A binding site built largely from loops poses a mixed chemical problem. On this glyoxalase/bleomycin resistance protein/dioxygenase from Sphingomonadales, prolines, leucines and phenylalanines lie among acidic and basic side chains, so a partner must cover nonpolar surface while accommodating the charges beside it. The partner here is a helical minibinder of 94 residues.

Target sequence: MPIGGIESVVYGVDDLDVSARFYDDFGLKAVRRSDAEVVYRLDEGSRVVLRHAEDPSLPPRHYDGCGVRETFYGVDSREELAHYAERIGADRELRWSGDGDTIHFLADGGIPLGLRLWRRQPVVYAPDPVNAPDNVKRLNQHRRWRVRAVPKTINHVVWRVADIHACFAFFRDRLDFRMTDYQKDAGVFGRPAAAAQHHTVYFQKFDALPPFTQGFDHIAFGVEDIDEIYAGWNYMERRGHRNPLGGVGRHRIASALFCYFDAPCGGMAEYGADTDYLDDNWVPRVWEARFGGFMWTSRVLPFLPEELSWEVSLDQSALPQGAIPVKVRYPAEPAVDSHG

Starting binder: GREFTDKEFEKLEKIIKEYKEKIKKSKNKDKVIKKLAARMVKAAKKMDDESVRRLMKIVDKIFADDPDSLNKFFVLFMRLWFFADEAELDKLIQ

In silico complex, binder last:
């Protein structure tokens, strides 16, 4: 299979203990702790790695401050890894790990990436069933008593960049990404062709966010449902972690429930649930900025209009060139049968 | 937050119209839009909810013929509302 998701992220941080306490409270499970690094592993087999910002193993900085310094996408075969290595290495430096399981390179925009041989473990989400009048799913049983969130997946990484189109074009052309939605003059959402989740990457135009610099914006993690998000929010708030949005909401783009926290390790960390899943029948939409961010929030935002129209705001004729792929994956072989 | 007066909205409307003309003439439209967004967020943070709604309607009306600038303004307004402190807003306004 081609790229199927995020295998890991590697942070560069100023304070390893403070950063680890954040992710401990956030609900990740550490599998290694040392003076040099902390490694968390999620149920899907993905990892969050914390290292000191000056650790010589980290790739060159492309932004100031703490945050994700390298992102690894997973591929599940050596044949696929070799094909990506040839495609990427045609015009830039590419480094193989000593065991031959990982390649390292810079994407456009100077973003350090890697591809790693990795078999994602399927995750079974089992949220408590929801009862309704005349549709009883839970009889003589109570809901599970949750006290915190336990994220199971890494869903996406978000970058502030100077040129959202150039950055996405690299992912489209070299990594087989599809555009999933376009926020006019503000951002591009993308997924790998083999992944159904609405997006694994989002490029924001950097001059839309304080401090108006390029860099790492946030990382999102998957949880089961809204109960888990609220339990996680309460757990984090009791421990002094700040939610900059002041609550929980639902995005219009991707439909995902969200809850954000400022992270001492850089950027924000997000609980997410109930995102849209897509296949190649999906056509990207063009969003005016005021419609895409919020469907609802736990606190009313007075600058958001109460009523919105879908028909006028979703004009696909304004999609950027290359938003809809015109070529099959692996152009060296004719497409005979559909196989993912 | 408090209710803003009609005189205060007349002053804000004048400022928004002045910035619209600056945007039309500027070689760096994005920088001018950013300054306007920062000024409007700084004012809006002192307002009650109804005054914020009124401000947004004024901006919508004045920029109705320039939807590209309106969309950029809104993204900046929203992001500055959540993520900028007063010192950063002041720096952007200068």
């Amino acid at each position: 299979m081609p790229i199927g998701g995020i295998e890991s992220v590697v942070y560069g941080v100023d304070d390893l203990d403070v950063s680890a306490r954040f992710y401990d409270d956030f609900g990740l499970k550490a599998v290694r702790r040392s003076d040099a690094e902390v490694v968390y592993r999620l149920d899907e087999g993905s990892r969050v790695v914390l290292r000191h910002a000056e650790d010589p193993s980290l790739p060159p900085r492309h932004y100031d401050g703490c945050g994700v310094r390298e992102t690894f996408y997973g591929v599940d075969s050596r044949e696929e890894l070799a094909h990506y290595a040839e495609r990427i290495g045609a015009d830039r430096e590419l480094r193989w790990s000593g065991d031959g399981d990982t390649i390292h390179f810079l994407a456009d925009g100077g973003i350090p990436l890697g591809l790693r041989l990795w078999r994602r473990q399927p995750v079974v989400y089992a949220p408590d069933p929801v009862n309704a009048p005349d549709n009883v799913k839970r009889l003589n049983q109570h809901r599970r008593w949750r006290v915190r969130a336990v994220p199971k997946t890494i869903n996406h990484v978000v970058w502030r960049v100077a040129d959202i189109h150039a950055c996405f074009a690299f992912f489209r052309d070299r990594l087989d990404f599809r555009m999933t939605d376009y926020q006019k003059d503000a951002g591009v959402f993308g997924r790998p062709a083999a992944a159904a989740q609405h997006h694994t990457v989002y490029f924001q135009k950097f001059d839309a966010l304080p401090p108006f610099t390029q860099g790492f914006d946030h990382i999102a993690f998957g949880v089961e449902d809204i109960d888990e998000i609220y339990a996680g929010w309460n757990y984090m708030e009791r421990r002094g972690h700040r939610n900059p949005l002041g609550g929980v909401g639902r995005h219009r783009i991707a439909s995902a429930l969200f809850c954000y926290f400022d992270a001492p390790c850089g950027g924000m960390a997000e609980y997410g649930a109930d995102t849209d899943y897509l296949d190649d029948n999906w056509v990207p939409r063009v969003w005016e900025a005021r419609f895409g961010g919020f469907m609802w929030t736990s606190r009313v935002l007075p600058f958001l209009p109460e009523e919105l129209s879908w028909e006028v705001s979703l004009d696909q004729s304004a999609l950027p060139q290359g938003a809809i792929p015109v070529k099959v994956r692996y152009p060296a072989e004719p497409a005979v049968d559909s196989h993912g | 937050g408090r209710e803003f007066t009609d005189k205060e909205f007349e002053k804000l409307e004048k400022i928004i119209k002045e910035y619209k003309e600056k945007i039309k003439k500027s070689k760096n439209k994005d920088k001018v839009i950013k300054k306007l967004a920062a000024r409007m967020v700084k004012a809006a943070k002192k307002m009650d909810d109804e005054s914020v709604r009124r401000l947004m309607k004024i901006v919508d009306k004045i920029f109705a013929d320039d939807p590209d600038s309106l969309n950029k303004f809104f993204v900046l307004f929203m992001r500055l509302w959540f993520f900028a402190d007063e010192a950063e807003l002041d720096k952007l306004i200068q």

All structures and binding outcomes are computed, reflecting the predicted quality of the interface, and none has been tested by experiment. Every replacement is made in the binder, on the best design so far; residues numbered above 94 belong to the target.

## Round 1: position 70

The leucine 70 to lysine form of the binder is predicted to grip the target more tightly. On helix 4, leucine only grazes target Arg290, and lysine puts a like charge near it, which does not explain the gain. Elsewhere, binder Val75 gains contact with Leu209 and Arg79 hydrogen-bonds to Gln204, while Leu80 leaves Phe212. Lys70 is carried forward.

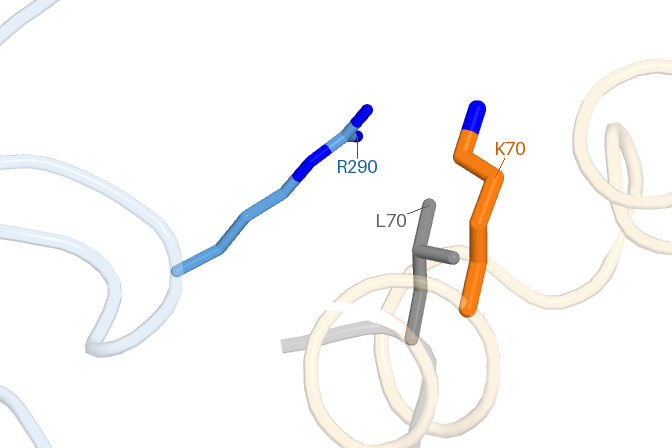
Leucine 70 (gray) to lysine (orange), with target Arg290 in blue. Only one of the repeated predictions is pictured each time, with dashes for its possible hydrogen bonds; the description keeps to bonds found in a majority of the models.

## Round 2: position 80

Computed for leucine 80 to isoleucine: much weaker binding. This helix 4 side chain shifts from target Pro210 to Phe212, and the binder's hydrogen bonds from Asn71 to Arg290 and from Arg79 to Gln204 disappear. Branching nearer the backbone may disturb how the helix sits. Leu80 stays.

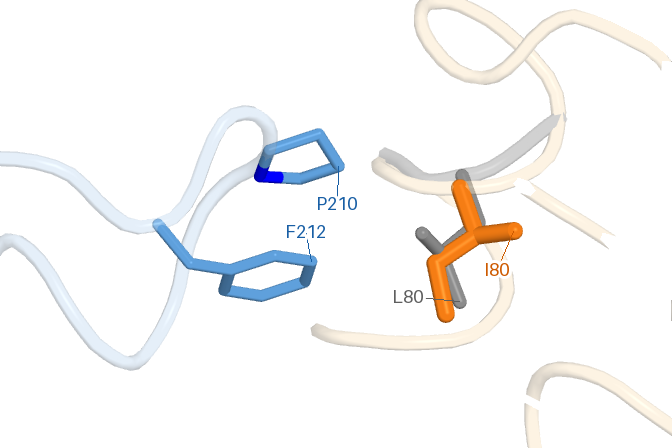
Leucine 80 to isoleucine, with target Pro210 and Phe212.

## Round 3: position 76

After leucine 76 to phenylalanine, predicted binding is reduced. Leucine, on helix 4, rests against target Phe212, whereas the ring meets Ala208, and neighboring Val75 loses Leu209. In these surroundings the new packing apparently does not repay what is lost, and the replacement is set aside.

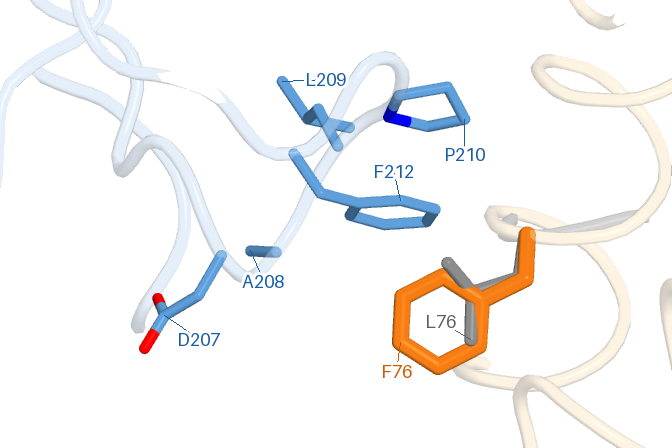
Leucine 76 to phenylalanine, with target Ala208, Leu209 and Phe212.

## Round 4: position 77

The modelled effect of phenylalanine 77 to valine on binding is detrimental. The ring extends from helix 4 to lie against target Phe303, which valine scarcely reaches. Nonpolar character without sufficient length seems inadequate here, so Phe77 remains.

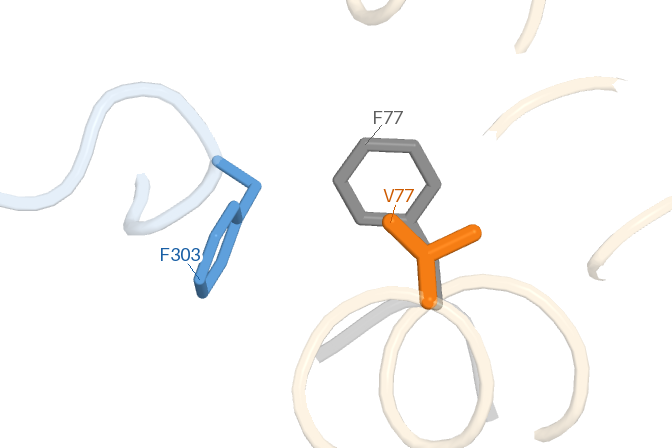
Phenylalanine 77 to valine, beside target Phe303.

## Round 5: position 49

With aspartate 49 changed to proline, the binder is expected to hold the target less tightly. This helix 3 position loses most of its contact with target Pro302, and binder Arg53 also comes away from it. Proline's constrained backbone may reshape this part of the helix. Asp49 is retained.

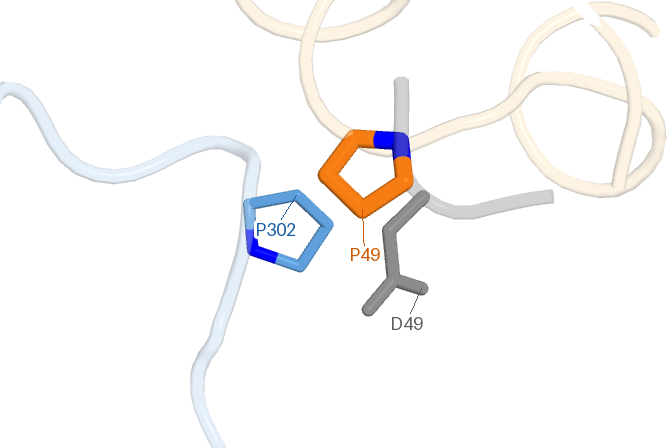
Aspartate 49 to proline, beside target Pro302.

## Round 6: position 71

For asparagine 71 to valine, the computation gives far weaker binding. Asparagine, on helix 4, hydrogen-bonds to target Glu288 and Arg290 and leans on the latter. The valine variant cannot be placed reliably on the target, so its contacts are unknown. Losing an amide that both donates and accepts hydrogen bonds is a plausible cause. Asn71 stays.

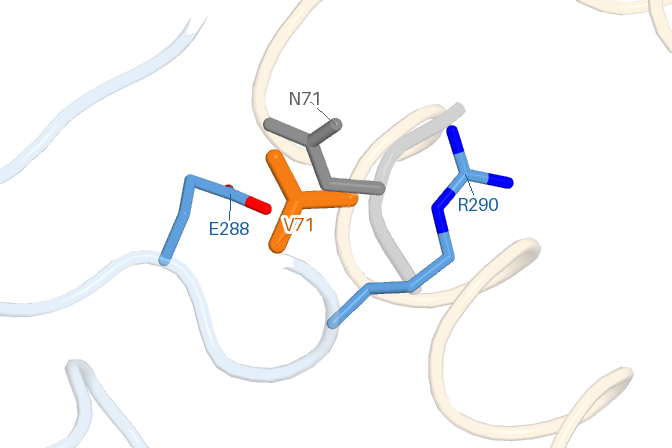
Asparagine 71 to valine, with target Glu288 and Arg290.

## Round 7: position 78

Binding after methionine 78 to histidine is predicted to fall. From helix 4, methionine spans target Phe294 and Phe303, while histidine keeps only Phe303; the Arg79 bond to Gln204 also goes. A flexible nonpolar chain probably fits these rings better than a rigid, polar one. Met78 is kept.

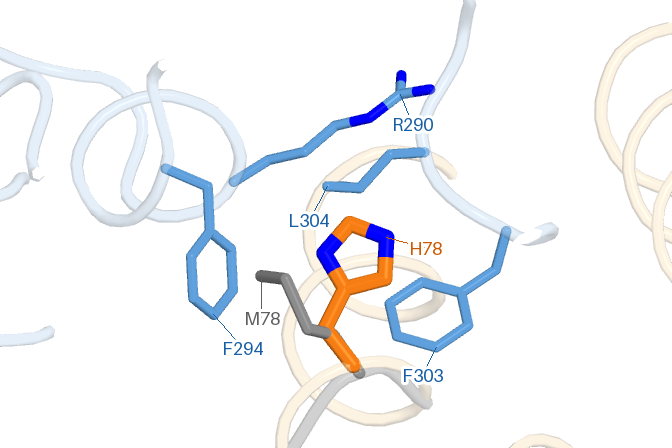
Methionine 78 to histidine, with target Phe294 and Phe303.

## Round 8: position 70

Changing lysine 70 to arginine has an unfavorable computed effect on binding. Either residue places a positive charge near target Arg290, but with arginine, binder Asn71 loses its hold on Arg290 and Val75 leaves Leu209. The bulkier charged group may unsettle its neighbors. Lys70 remains.

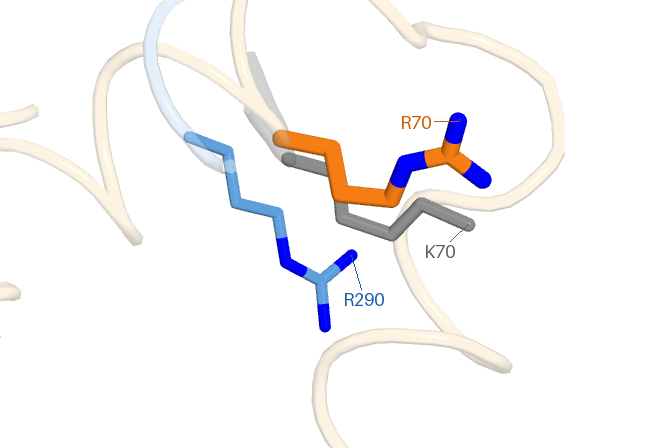
Lysine 70 to arginine, near target Arg290.

## Round 9: position 79

The arginine 79 to glycine form grips the target more tightly in the prediction. Arginine, on helix 4, hydrogen-bonds to target Gln204 and lies along Leu209 and Pro210, which glycine only brushes. Binder Leu80 regains Phe212, although Asn71 loses Arg290 and Lys34 loses its bond to the Asp207 backbone. These mostly lost contacts do not account for the gain, but removing a long side chain may let the helix settle against the loop. Gly79 joins Lys70 in the best design so far.

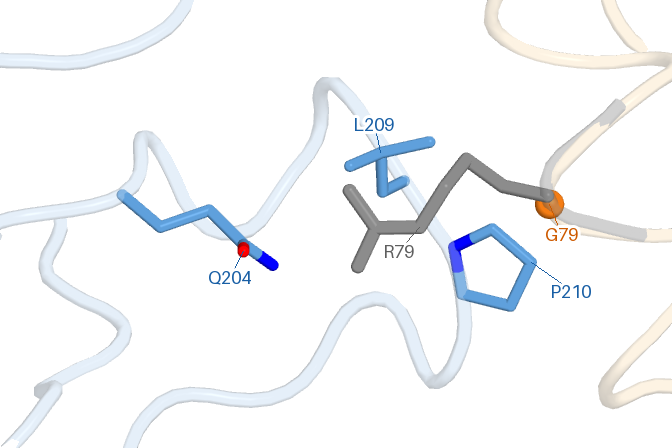
Arginine 79 to glycine, with target Gln204, Leu209 and Pro210.

## Round 10: position 53

Computed for arginine 53 to glutamine: essentially unaltered binding. Arginine on helix 3 rests on target Pro302, and glutamine makes only glancing contact, suggesting that this packing contributes little by itself. Arg53 stays.

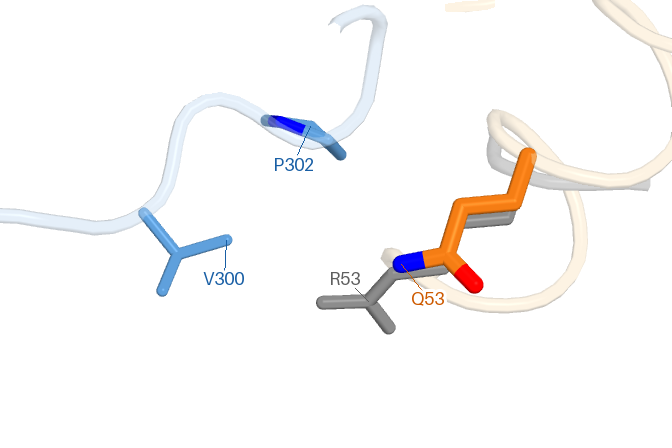
Arginine 53 to glutamine, with target Val300 and Pro302.

## Round 11: position 82

After phenylalanine 82 to tryptophan, modelled binding is reduced. The helix 4 phenylalanine nests among target Leu245, Phe294, Leu301 and Phe303. Tryptophan keeps the others but loses Phe303, so the larger ring system probably matches this hydrophobic cluster less well. Phe82 is retained.

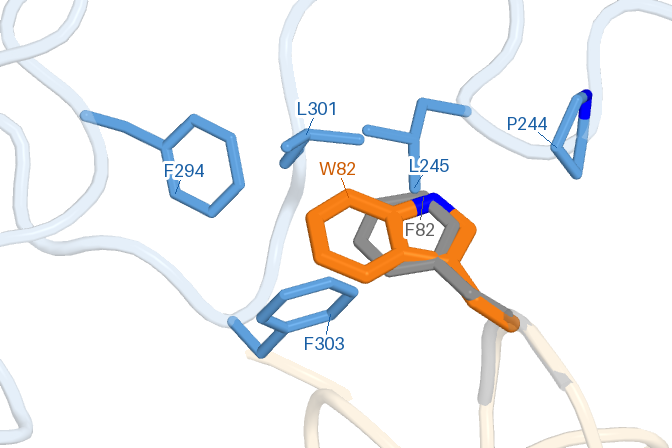
Phenylalanine 82 to tryptophan, among target Leu245, Phe294, Leu301 and Phe303.

## Round 12: position 88

The predicted effect of glutamate 88 to tyrosine on binding is neutral. Glutamate on helix 5 has no lasting contact with the target, while tyrosine reaches Phe212. Other binder residues already meet that ring, perhaps leaving little to gain. Glu88 remains.

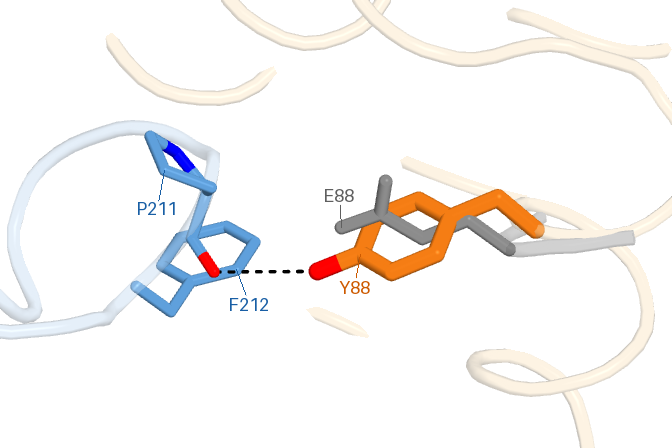
Glutamate 88 to tyrosine, with target Pro211 and Phe212.

## Round 13: position 75

The valine 75 to isoleucine form is expected to hold the target about as tightly. Both helix 4 side chains touch target Leu209 and Ala289, but isoleucine exchanges Arg290 for Asp185 and Ala208. Nearby, binder Asp68 gains a salt bridge to Lys184, and Asn71 trades Glu288 for the backbone of Lys184 and Ala289. The changes appear to balance, and Val75 stays.

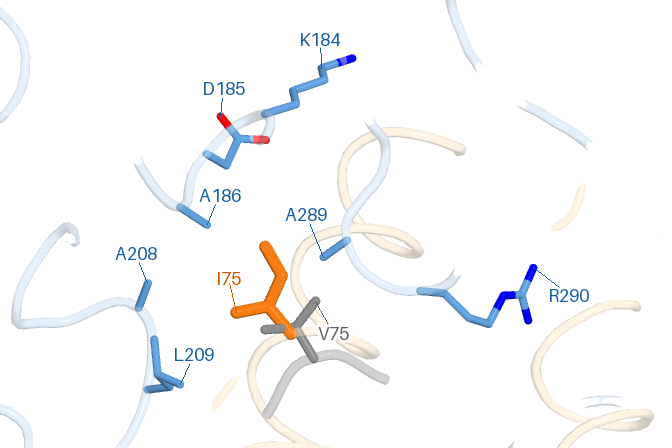
Valine 75 to isoleucine, with target Asp185, Ala208, Leu209, Ala289 and Arg290.

## Round 14: position 49

For aspartate 49 to valine, computed binding is about the same. Valine keeps target Pro302 and adds Val300, while binder Asp68 and Asn71 rearrange as in the previous round. The charge thus seems dispensable, which points to shape or backbone constraint as proline's difficulty. Asp49 is kept.

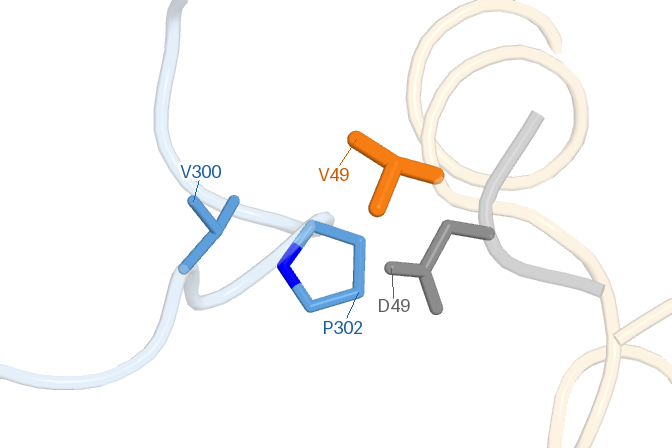
Aspartate 49 to valine, with target Val300 and Pro302.

## Round 15: position 4

Binding after phenylalanine 4 to tyrosine is predicted to be roughly unchanged. Neither side chain at this loop position makes steady contact with the target, so the added hydroxyl has no evident partner there. Phe4 stays.

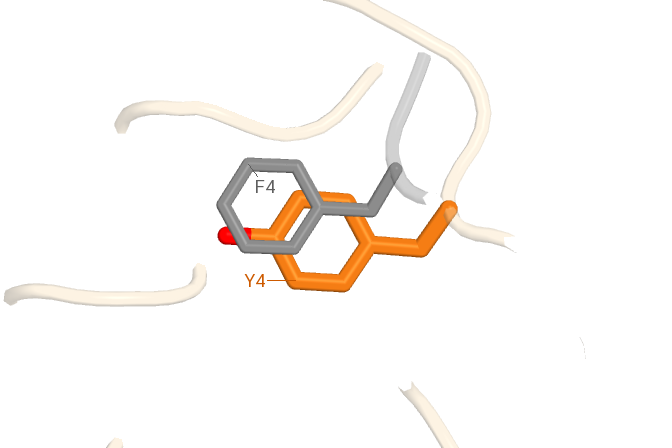
Phenylalanine 4 to tyrosine, with no target residue near enough to show.

## Round 16: position 70

Returning lysine 70 to leucine has a neutral effect on modelled binding. The like charge near target Arg290 disappears, binder Phe74 gains Phe303 and Leu304, and Asp68 pairs with Lys184, while Asn71 loses its bond to Glu288. Lysine's earlier advantage is not evident with Gly79 present, but Lys70 remains in the best design so far.

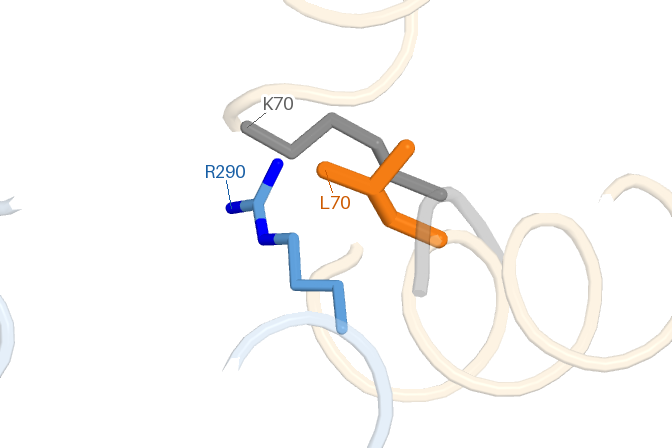
Lysine 70 to leucine, near target Arg290.

## Round 17: position 76

The leucine 76 to phenylalanine form is now predicted to grip the target more tightly. As in round 3, the position trades target Phe212 for Ala208, and Val75 loses Leu209. This time binder Asp68 forms a salt bridge with Lys184, Asn71 exchanges its bond to Glu288 for bonds to Asp185 and the Lys184 backbone, and Lys70 no longer lies close to Arg290. The designs in the two rounds differ only at position 79, so glycine there may give the ring room to fit. Phe76 is carried forward.

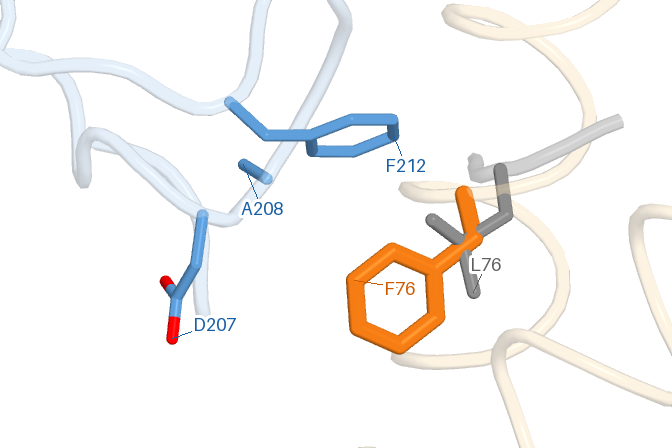
Leucine 76 to phenylalanine, with target Asp207, Ala208 and Phe212.

## The resulting interface

The best design overall carries Lys70, Phe76 and Gly79. Its predicted binding is far better than that of the start, and its interface is modelled with confidence.

Final binder: GREFTDKEFEKLEKIIKEYKEKIKKSKNKDKVIKKLAARMVKAAKKMDDESVRRLMKIVDKIFADDPDSKNKFFVFFMGLWFFADEAELDKLIQ

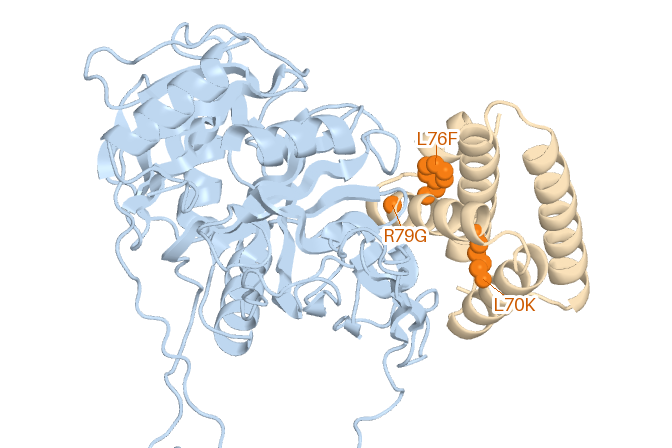
The final complex, with the target pale blue, the binder pale orange and the side chains that differ from the start as orange spheres.

The predictions favor a hydrophobic face on binder helix 4, fitted closely to the target's loops. Phe77, Met78, Trp81 and Phe82 gather around target Phe303, supported by Val52 and Met56 from helix 3, while Leu80 and Phe83 cover the region around Pro210. Among the side chains compared, the preference is for phenylalanine at 77 and 82, flexible methionine at 78 and leucine at 80. Glycine is favored over arginine at 79, and phenylalanine at 76 helps only in its company.

Beside this face, the models favor a hydrogen-bonding asparagine at 71, and they place binder Asp60 and Asp68 in salt bridges with target Arg290 and Lys184. They disfavor valine at 71 and isoleucine at 80 most strongly, followed by proline at 49, arginine at 70, valine at 77, histidine at 78 and tryptophan at 82. Extra nonpolar contact from positions 49, 75 or 88 brings no clear predicted benefit, suggesting that this site rewards fit more than added surface.